A protein surface that sets acidic side chains beside an exposed aromatic ring poses a mixed chemical problem: a binder must cover the greasy parts without stranding charged groups away from water. The site studied here is such a surface, a largely helical patch on a bacterial RusA family crossover junction endodeoxyribonuclease. The binder is an 86-residue miniprotein. However plausible they look, all structures and binding effects here are computed, not measured.

Target sequence: MSKQIKLIIPMRVFPKPRPRQGKYGNFYTPRDEREDNLEGYFWQFCTENKLKLIDYCINLQCKFYVKGKAGMDLDNAAKSIWDCGKGILWKNDNQIKKSSEEFIEYSEKDKIEIIIKEIADAKNKIR

Starting binder: MKEVAEEVFKLLDIAKEVMEKVFGEQKKKLARILLRRIRRQKGKSKEEFKKVSGMALKTLFIAAEEEDEELAKFLKFILNIVLSMN

Each candidate is compared with the reference, the best design so far. Mutations are always in the binder, and the residues they contact belong to the target.

What happens with valine in place of Ile33 and tyrosine in place of Arg40, both in the binder's second helix? The starting design has no reliable pose, so the old contacts are unknown.

Result: The pair is predicted to strengthen binding greatly, and this candidate becomes the reference. Val33 rests against the target's Asp36, Glu39 and Trp43. Tyr40 lies along Glu33 and Asp36, hydrogen bonding to the latter. A compact side chain and a ring with a polar tip may suit this surface, though their contributions cannot be separated.

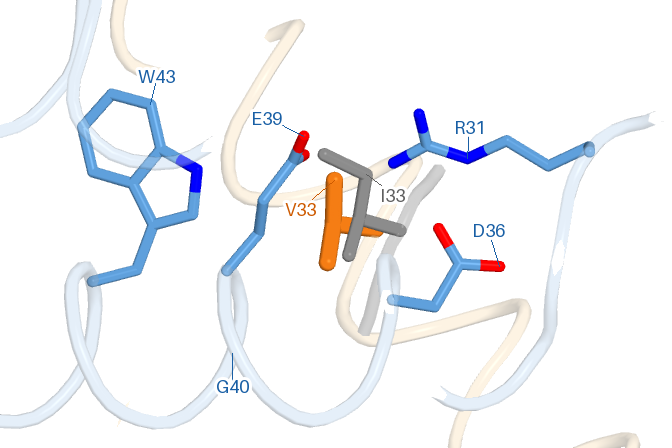
Valine in place of Ile33 near the target's Asp36, Glu39 and Trp43, with the old side chain gray, the new one orange and target residues blue. Only one of the repeated predictions is pictured each time, with dashes for its possible hydrogen bonds; the discussion ignores those that don't recur across predictions.

How does the binder fare with isoleucine in place of Leu30 and histidine in place of Arg37? Leu30 touches the target's Trp43, while Arg37 lies against Asp36 and Asn37 and hydrogen bonds to Asn37.

Result: These mutations are expected to hurt badly. Ile30 still meets Trp43, and His37 hydrogen bonds to Asn37 and Gln44. However, the binder's Tyr40 loses its bond to Asp36, and its Gln26 loses one to the Gly87 backbone. The new contacts may come at the price of a shifted helix.

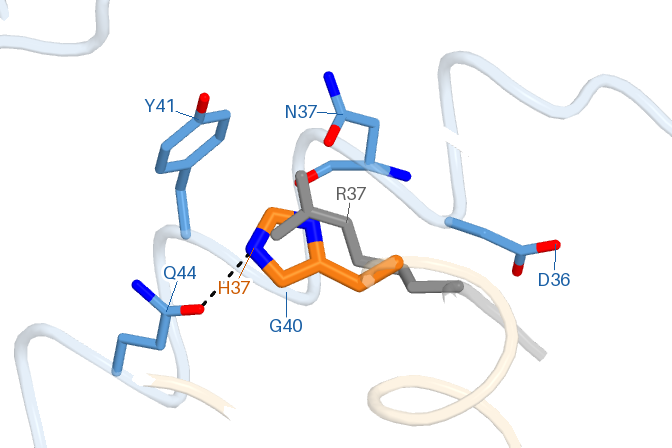
Histidine in place of Arg37, with the target's Asp36, Asn37 and Gln44.

What about glutamate in place of Tyr40 and glycine in place of Ala63? Tyr40 covers the target's Glu33 and Asp36, and Ala63, in the third helix, grazes Thr47.

Result: The change is predicted to be strongly deleterious, and no dependable pose emerges. Glu40 would bring negative charge toward two acids, while glycine tends to destabilize helices. Either could contribute.

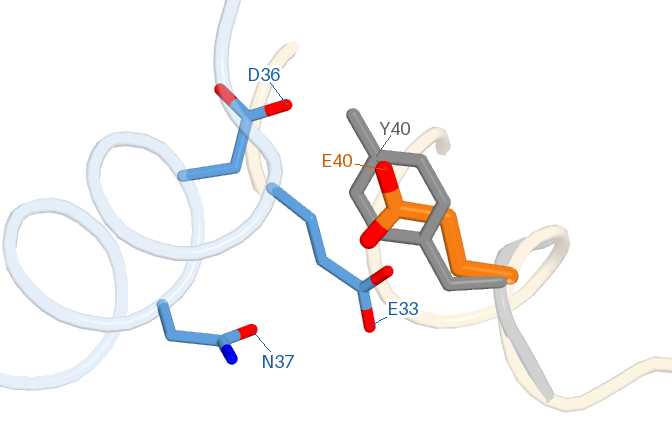
Glutamate in place of Tyr40, laid onto the reference's pose near the target's Glu33 and Asp36.

What follows from arginine in place of Lys29 and glutamate in place of Arg37? Lys29 only brushes the target's Trp43, and Arg37 contacts Asp36 and Asn37.

Result: Binding is predicted to weaken sharply, with no trustworthy placement of the binder. Reversing the charge beside Asp36 is a likely cause, although Arg29 is not tested alone.

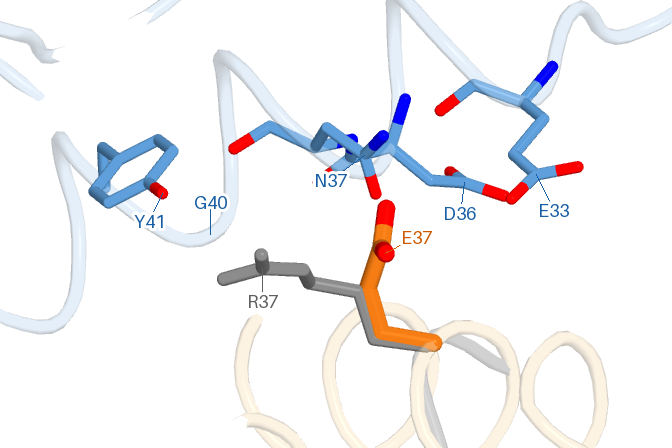
Glutamate in place of Arg37, laid onto the reference's pose near the target's Asp36 and Asn37.

How does the third helix respond to valine in place of Ile62 and proline in place of Ala63? Both old residues meet the target's Thr47, the alanine only faintly.

Result: The pair is expected to hurt severely, leaving the pose uncertain. Proline lacks the backbone hydrogen that a helix needs, so a distorted third helix is a plausible explanation.

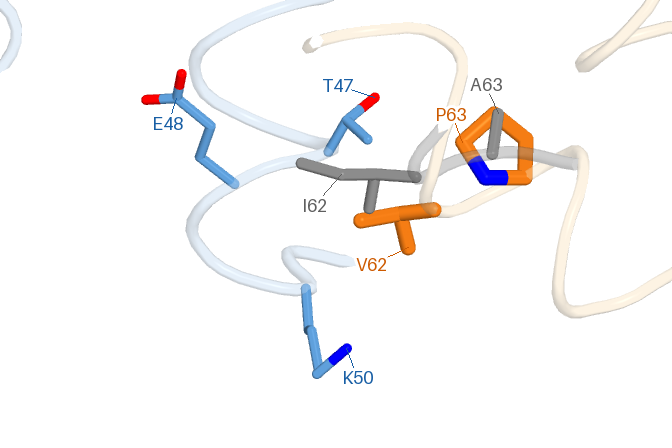
Valine in place of Ile62 and proline in place of Ala63, laid onto the reference's pose near the target's Thr47.

What comes of alanine in place of Val33 and tyrosine in place of Glu66? Val33 sits against the target's Asp36, Glu39 and Trp43, whereas Glu66 just reaches Lys50.

Result: A strongly deleterious effect is predicted, again without a reliable pose. Alanine may be too small to fill valine's space, and removing an acid near Lys50 could add to the cost.

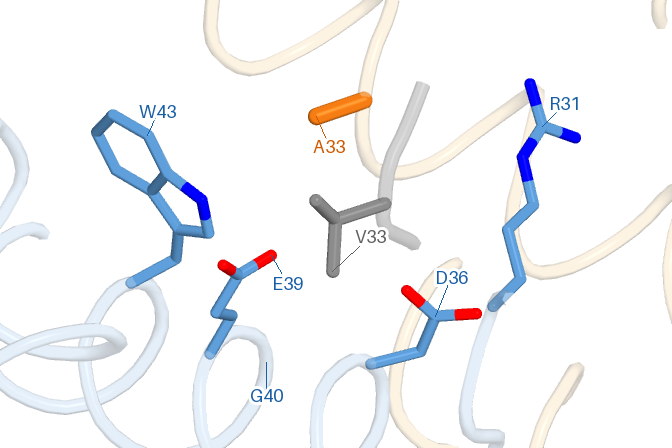
Alanine in place of Val33, with the target's Asp36, Glu39 and Trp43.

What is the effect of arginine in place of Gln26 and glutamine in place of Leu30? Both old residues lean on the target's Trp43, and Gln26 also hydrogen bonds to the Gly87 backbone.

Result: Together they are expected to help greatly, and this candidate becomes the reference. Arg26 spans Trp43 and Leu53 and hydrogen bonds to the Ile88 backbone. Gln30 keeps the Trp43 contact and adds a hydrogen bond to Thr47, while the binder's Met55 gains contact with Tyr41. Long side chains seem useful here because their stems can cover the ring while their tips reach polar partners.

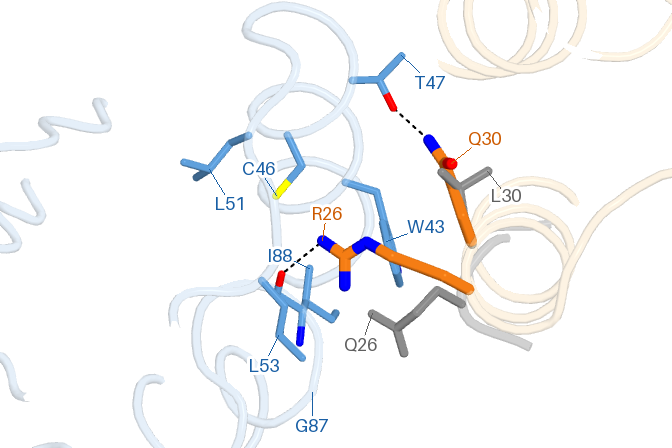
Arginine in place of Gln26 and glutamine in place of Leu30, with the target's Trp43, Thr47, Leu53 and Ile88.

Where do methionine in place of Gln30 and glutamate in place of Ile62 lead? Gln30 touches the target's Trp43 and hydrogen bonds to Thr47, which Ile62 also contacts.

Result: The combination is predicted to be neutral, so the reference stands. Met30 still covers Trp43, and Glu62 merely skims Thr47 and Glu48. Unless the mutations offset each other, neither the hydrogen bond from position 30 nor snug contact from position 62 is essential.

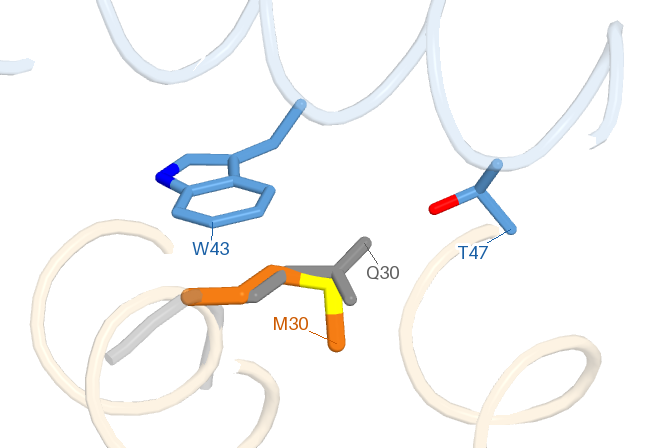
Methionine in place of Gln30, with the target's Trp43 and Thr47.

What happens with asparagine in place of Arg26 and alanine in place of Arg37? Arg26 reaches the target's Trp43, Leu53 and Ile88, and Arg37 meets Asp36 and Asn37.

Result: The mutations are predicted to weaken binding greatly. Asn26 hardly reaches Trp43, and Ala37 only grazes Asn37. New contacts elsewhere, including a salt bridge from the binder's Lys58 to Glu48, apparently cannot make up for the lost reach.

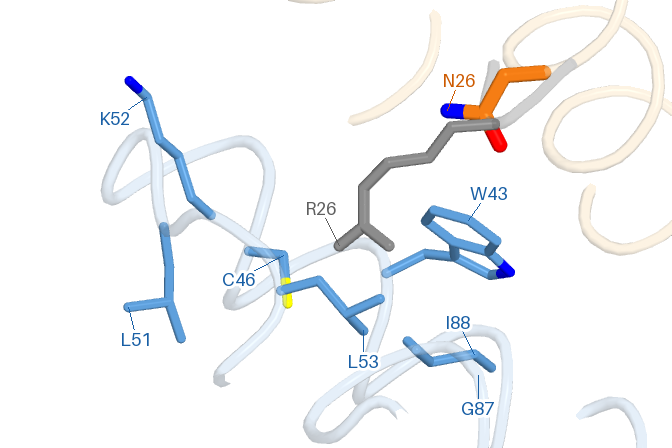
Asparagine in place of Arg26, with the target's Trp43, Leu53 and Ile88.

How about glutamine in place of Arg37 and glycine in place of Ala63? Arg37 lies against the target's Asp36 and bonds to Asn37, while Ala63 brushes Thr47.

Result: This pair is expected to hurt. Gln37 hydrogen bonds to Asn37 and Gln44, and Gly63 makes no lasting contact. The binder's Tyr40 leaves Asp36, and its Lys44 loses a salt bridge to Glu33. As with histidine at 37, new hydrogen bonds accompany a looser hold on the acids, which may explain the decline.

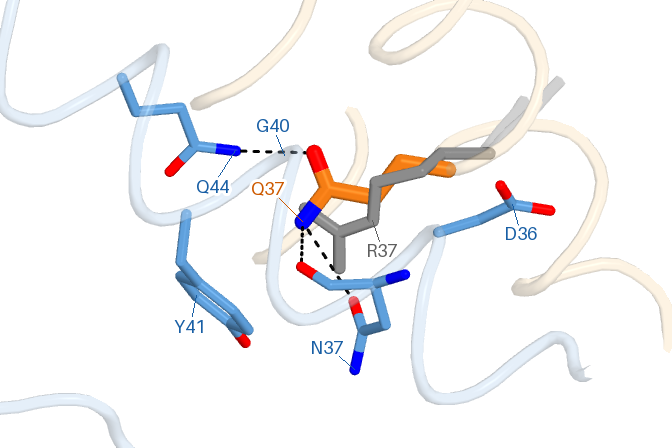
Glutamine in place of Arg37, with the target's Asp36, Asn37 and Gln44.

What do glutamine in place of Lys29 and valine in place of Arg37 do? In this reference Lys29 rests on the target's Trp43, and Arg37 contacts Asp36 and Asn37.

Result: The predicted effect is neutral, and the reference is kept. Gln29 touches Trp43 only lightly, and Val37 retains contact with Asp36 without bonding to Asn37. Position 37 therefore seems able to do without a positive charge or a hydrogen bond.

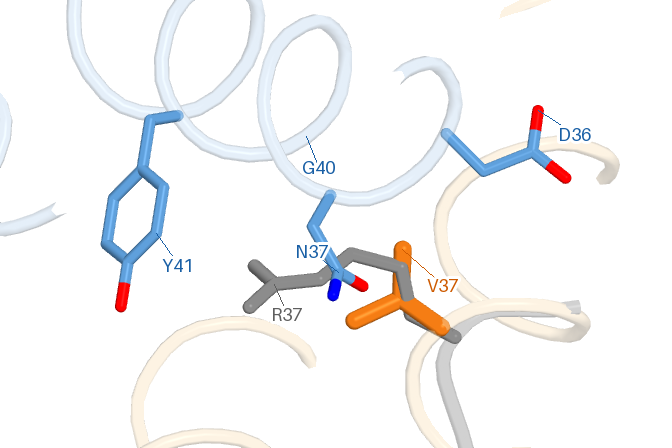
Valine in place of Arg37, with the target's Asp36 and Asn37.

What about isoleucine in place of Arg37 and leucine in place of Tyr40? Both old residues touch the target's Asp36, with Arg37 also meeting Asn37 and Tyr40 meeting Glu33.

Result: The pair is predicted to be highly deleterious. Ile37 contacts Asp36 much as valine does, but Leu40 keeps only Glu33 and cannot hydrogen bond. Suspicion falls mainly on the loss of tyrosine, though isoleucine's extra bulk may matter.

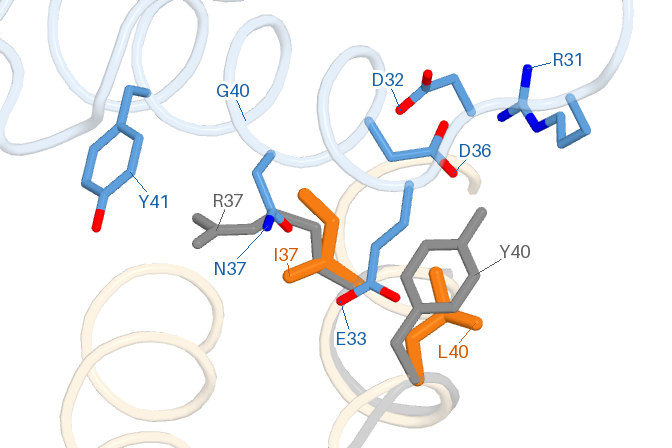
Isoleucine in place of Arg37 and leucine in place of Tyr40, with the target's Glu33, Asp36 and Asn37.

How does the design respond to lysine in place of Tyr40 and histidine in place of Ile62? Tyr40 lies along the target's Glu33 and Asp36, and Ile62 against Thr47.

Result: Predicted binding weakens drastically, and no convincing pose remains. Lysine complements the acids in charge, but a flexible chain may be a poor substitute for a flat ring. His62 could also be responsible.

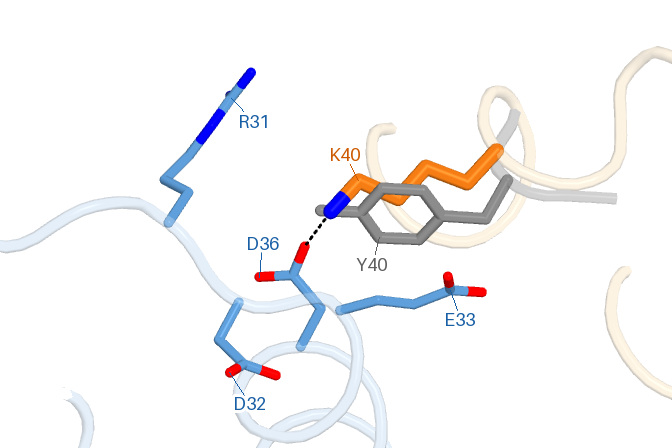
Lysine in place of Tyr40, with the target's Glu33 and Asp36.

What follows from asparagine in place of Lys29 and leucine in place of Val33? Both old residues contact the target's Trp43, and Val33 also meets Asp36 and Glu39.

Result: These mutations are expected to hurt a great deal. Leu33 keeps valine's partners, and Asn29 only skims Trp43, as the tolerated glutamine does. The contacts do not explain the loss, though leucine may fit less well or asparagine may unsettle the helix.

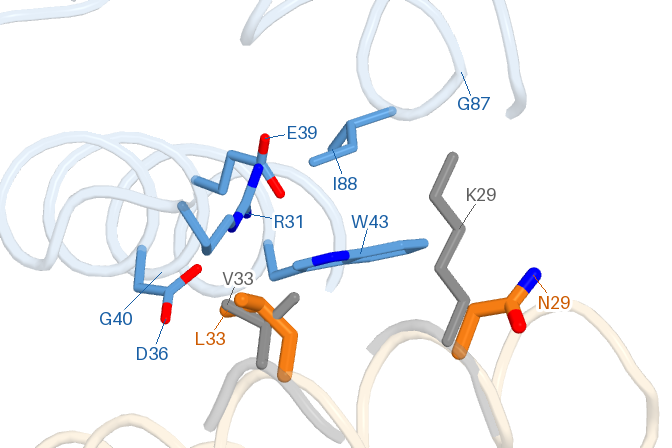
Leucine in place of Val33 and asparagine in place of Lys29, with the target's Asp36, Glu39 and Trp43.

What comes of lysine in place of Arg36 and serine in place of Thr59? Arg36 forms a salt bridge with the target's Asp36 while sitting near the like-charged Arg31. Thr59 touches Gln44 and Thr47.

Result: The change is predicted to be deleterious. Lys36 loses the salt bridge yet stays near Arg31, and Ser59 keeps only Gln44. The binder's Arg37 also leaves Asp36, and its Met55 leaves Tyr41. Even conservative mutations can apparently give up an attraction while retaining a repulsion.

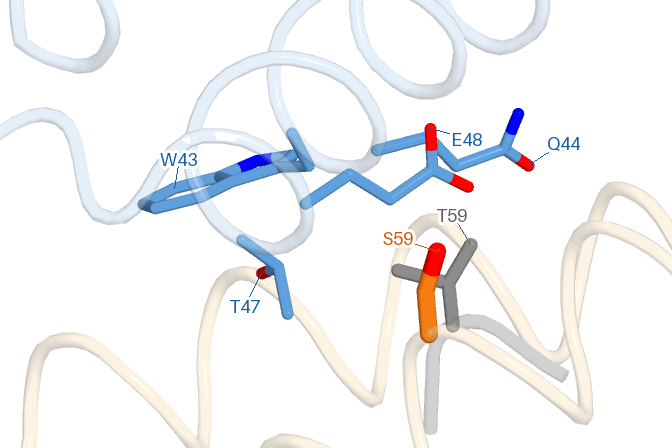
Serine in place of Thr59, with the target's Gln44 and Thr47.

What happens with glycine in place of Gln30 and arginine in place of Tyr40? Gln30 contacts the target's Trp43 and Thr47, and Tyr40 contacts Glu33 and Asp36.

Result: The two are predicted to weaken binding. Arg40 touches Glu33 and forms a salt bridge with Asp36, but Gly30 scarcely meets Trp43, and the binder's Val33 slips off Asp36. The salt bridge seems insufficient to repay the loss of the tyrosine ring and the side chain at 30.

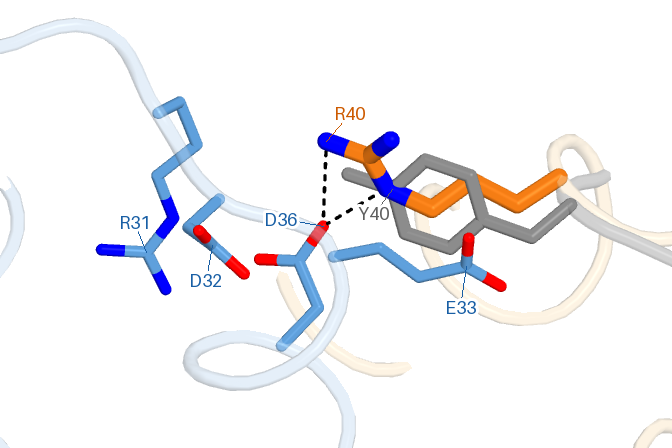
Arginine in place of Tyr40, with the target's Glu33 and Asp36.

What is the effect of asparagine in place of Arg26 and glutamine in place of Arg37? Arg26 engages the target's Trp43, Leu53 and Ile88, and Arg37 engages Asp36 and Asn37.

Result: The pair is expected to hurt severely. Asn26 retains just a faint touch on Trp43, while Gln37 again bonds to Asn37 and Gln44. The same glutamine costs less when paired with Gly63, which suggests that losing Arg26 is particularly damaging.

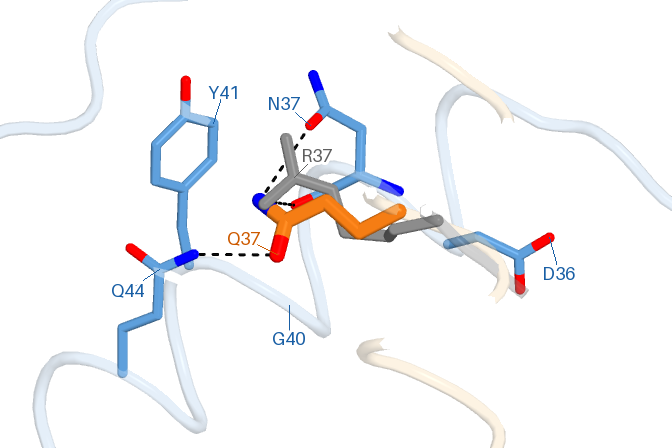
Glutamine in place of Arg37, with the target's Asp36, Asn37 and Gln44.

The best design overall carries arginine in place of Gln26, glutamine in place of Leu30, valine in place of Ile33 and tyrosine in place of Arg40. It is predicted to bind far more strongly than the start, with a well-defined interface.

Final binder: MKEVAEEVFKLLDIAKEVMEKVFGERKKKQARVLLRRIRYQKGKSKEEFKKVSGMALKTLFIAAEEEDEELAKFLKFILNIVLSMN

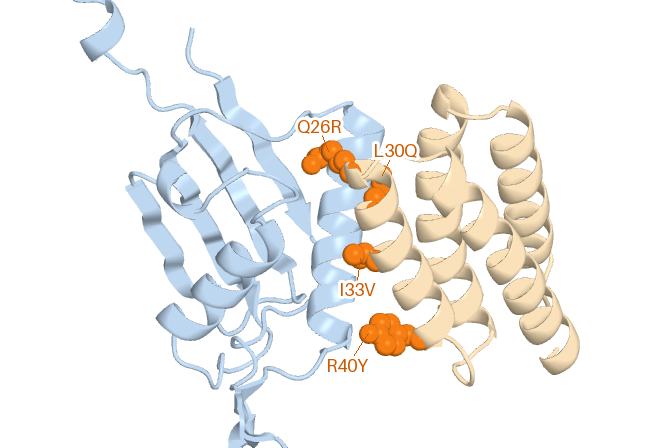
The final complex, with the target pale blue, the binder pale orange and side chains that differ from the start as orange spheres.

Because mutations come in pairs, individual roles remain inferences. The predictions favor a binder helix that covers the target's Trp43 at one end and engages Glu33 and Asp36 at the other. Around Trp43, they favor a long arginine at binder position 26 reaching Leu53 and the Ile88 backbone, glutamine or methionine at 30, lysine or glutamine at 29, and a compact valine at 33.

Toward the acids, they favor tyrosine at binder position 40, with Arg36 and Lys44 supplying salt bridges and arginine or valine at 37 touching Asp36. The binder's Met55 and Thr59 add support against Tyr41, Gln44 and Thr47.

The predictions disfavor acids facing the target's acidic patch, short side chains at 26, larger or smaller residues at 33, and glycine or proline in the contacting helices. They also argue against trading Tyr40 for charge alone, or gaining hydrogen bonds at 37 while giving up contact with the target's Asp36.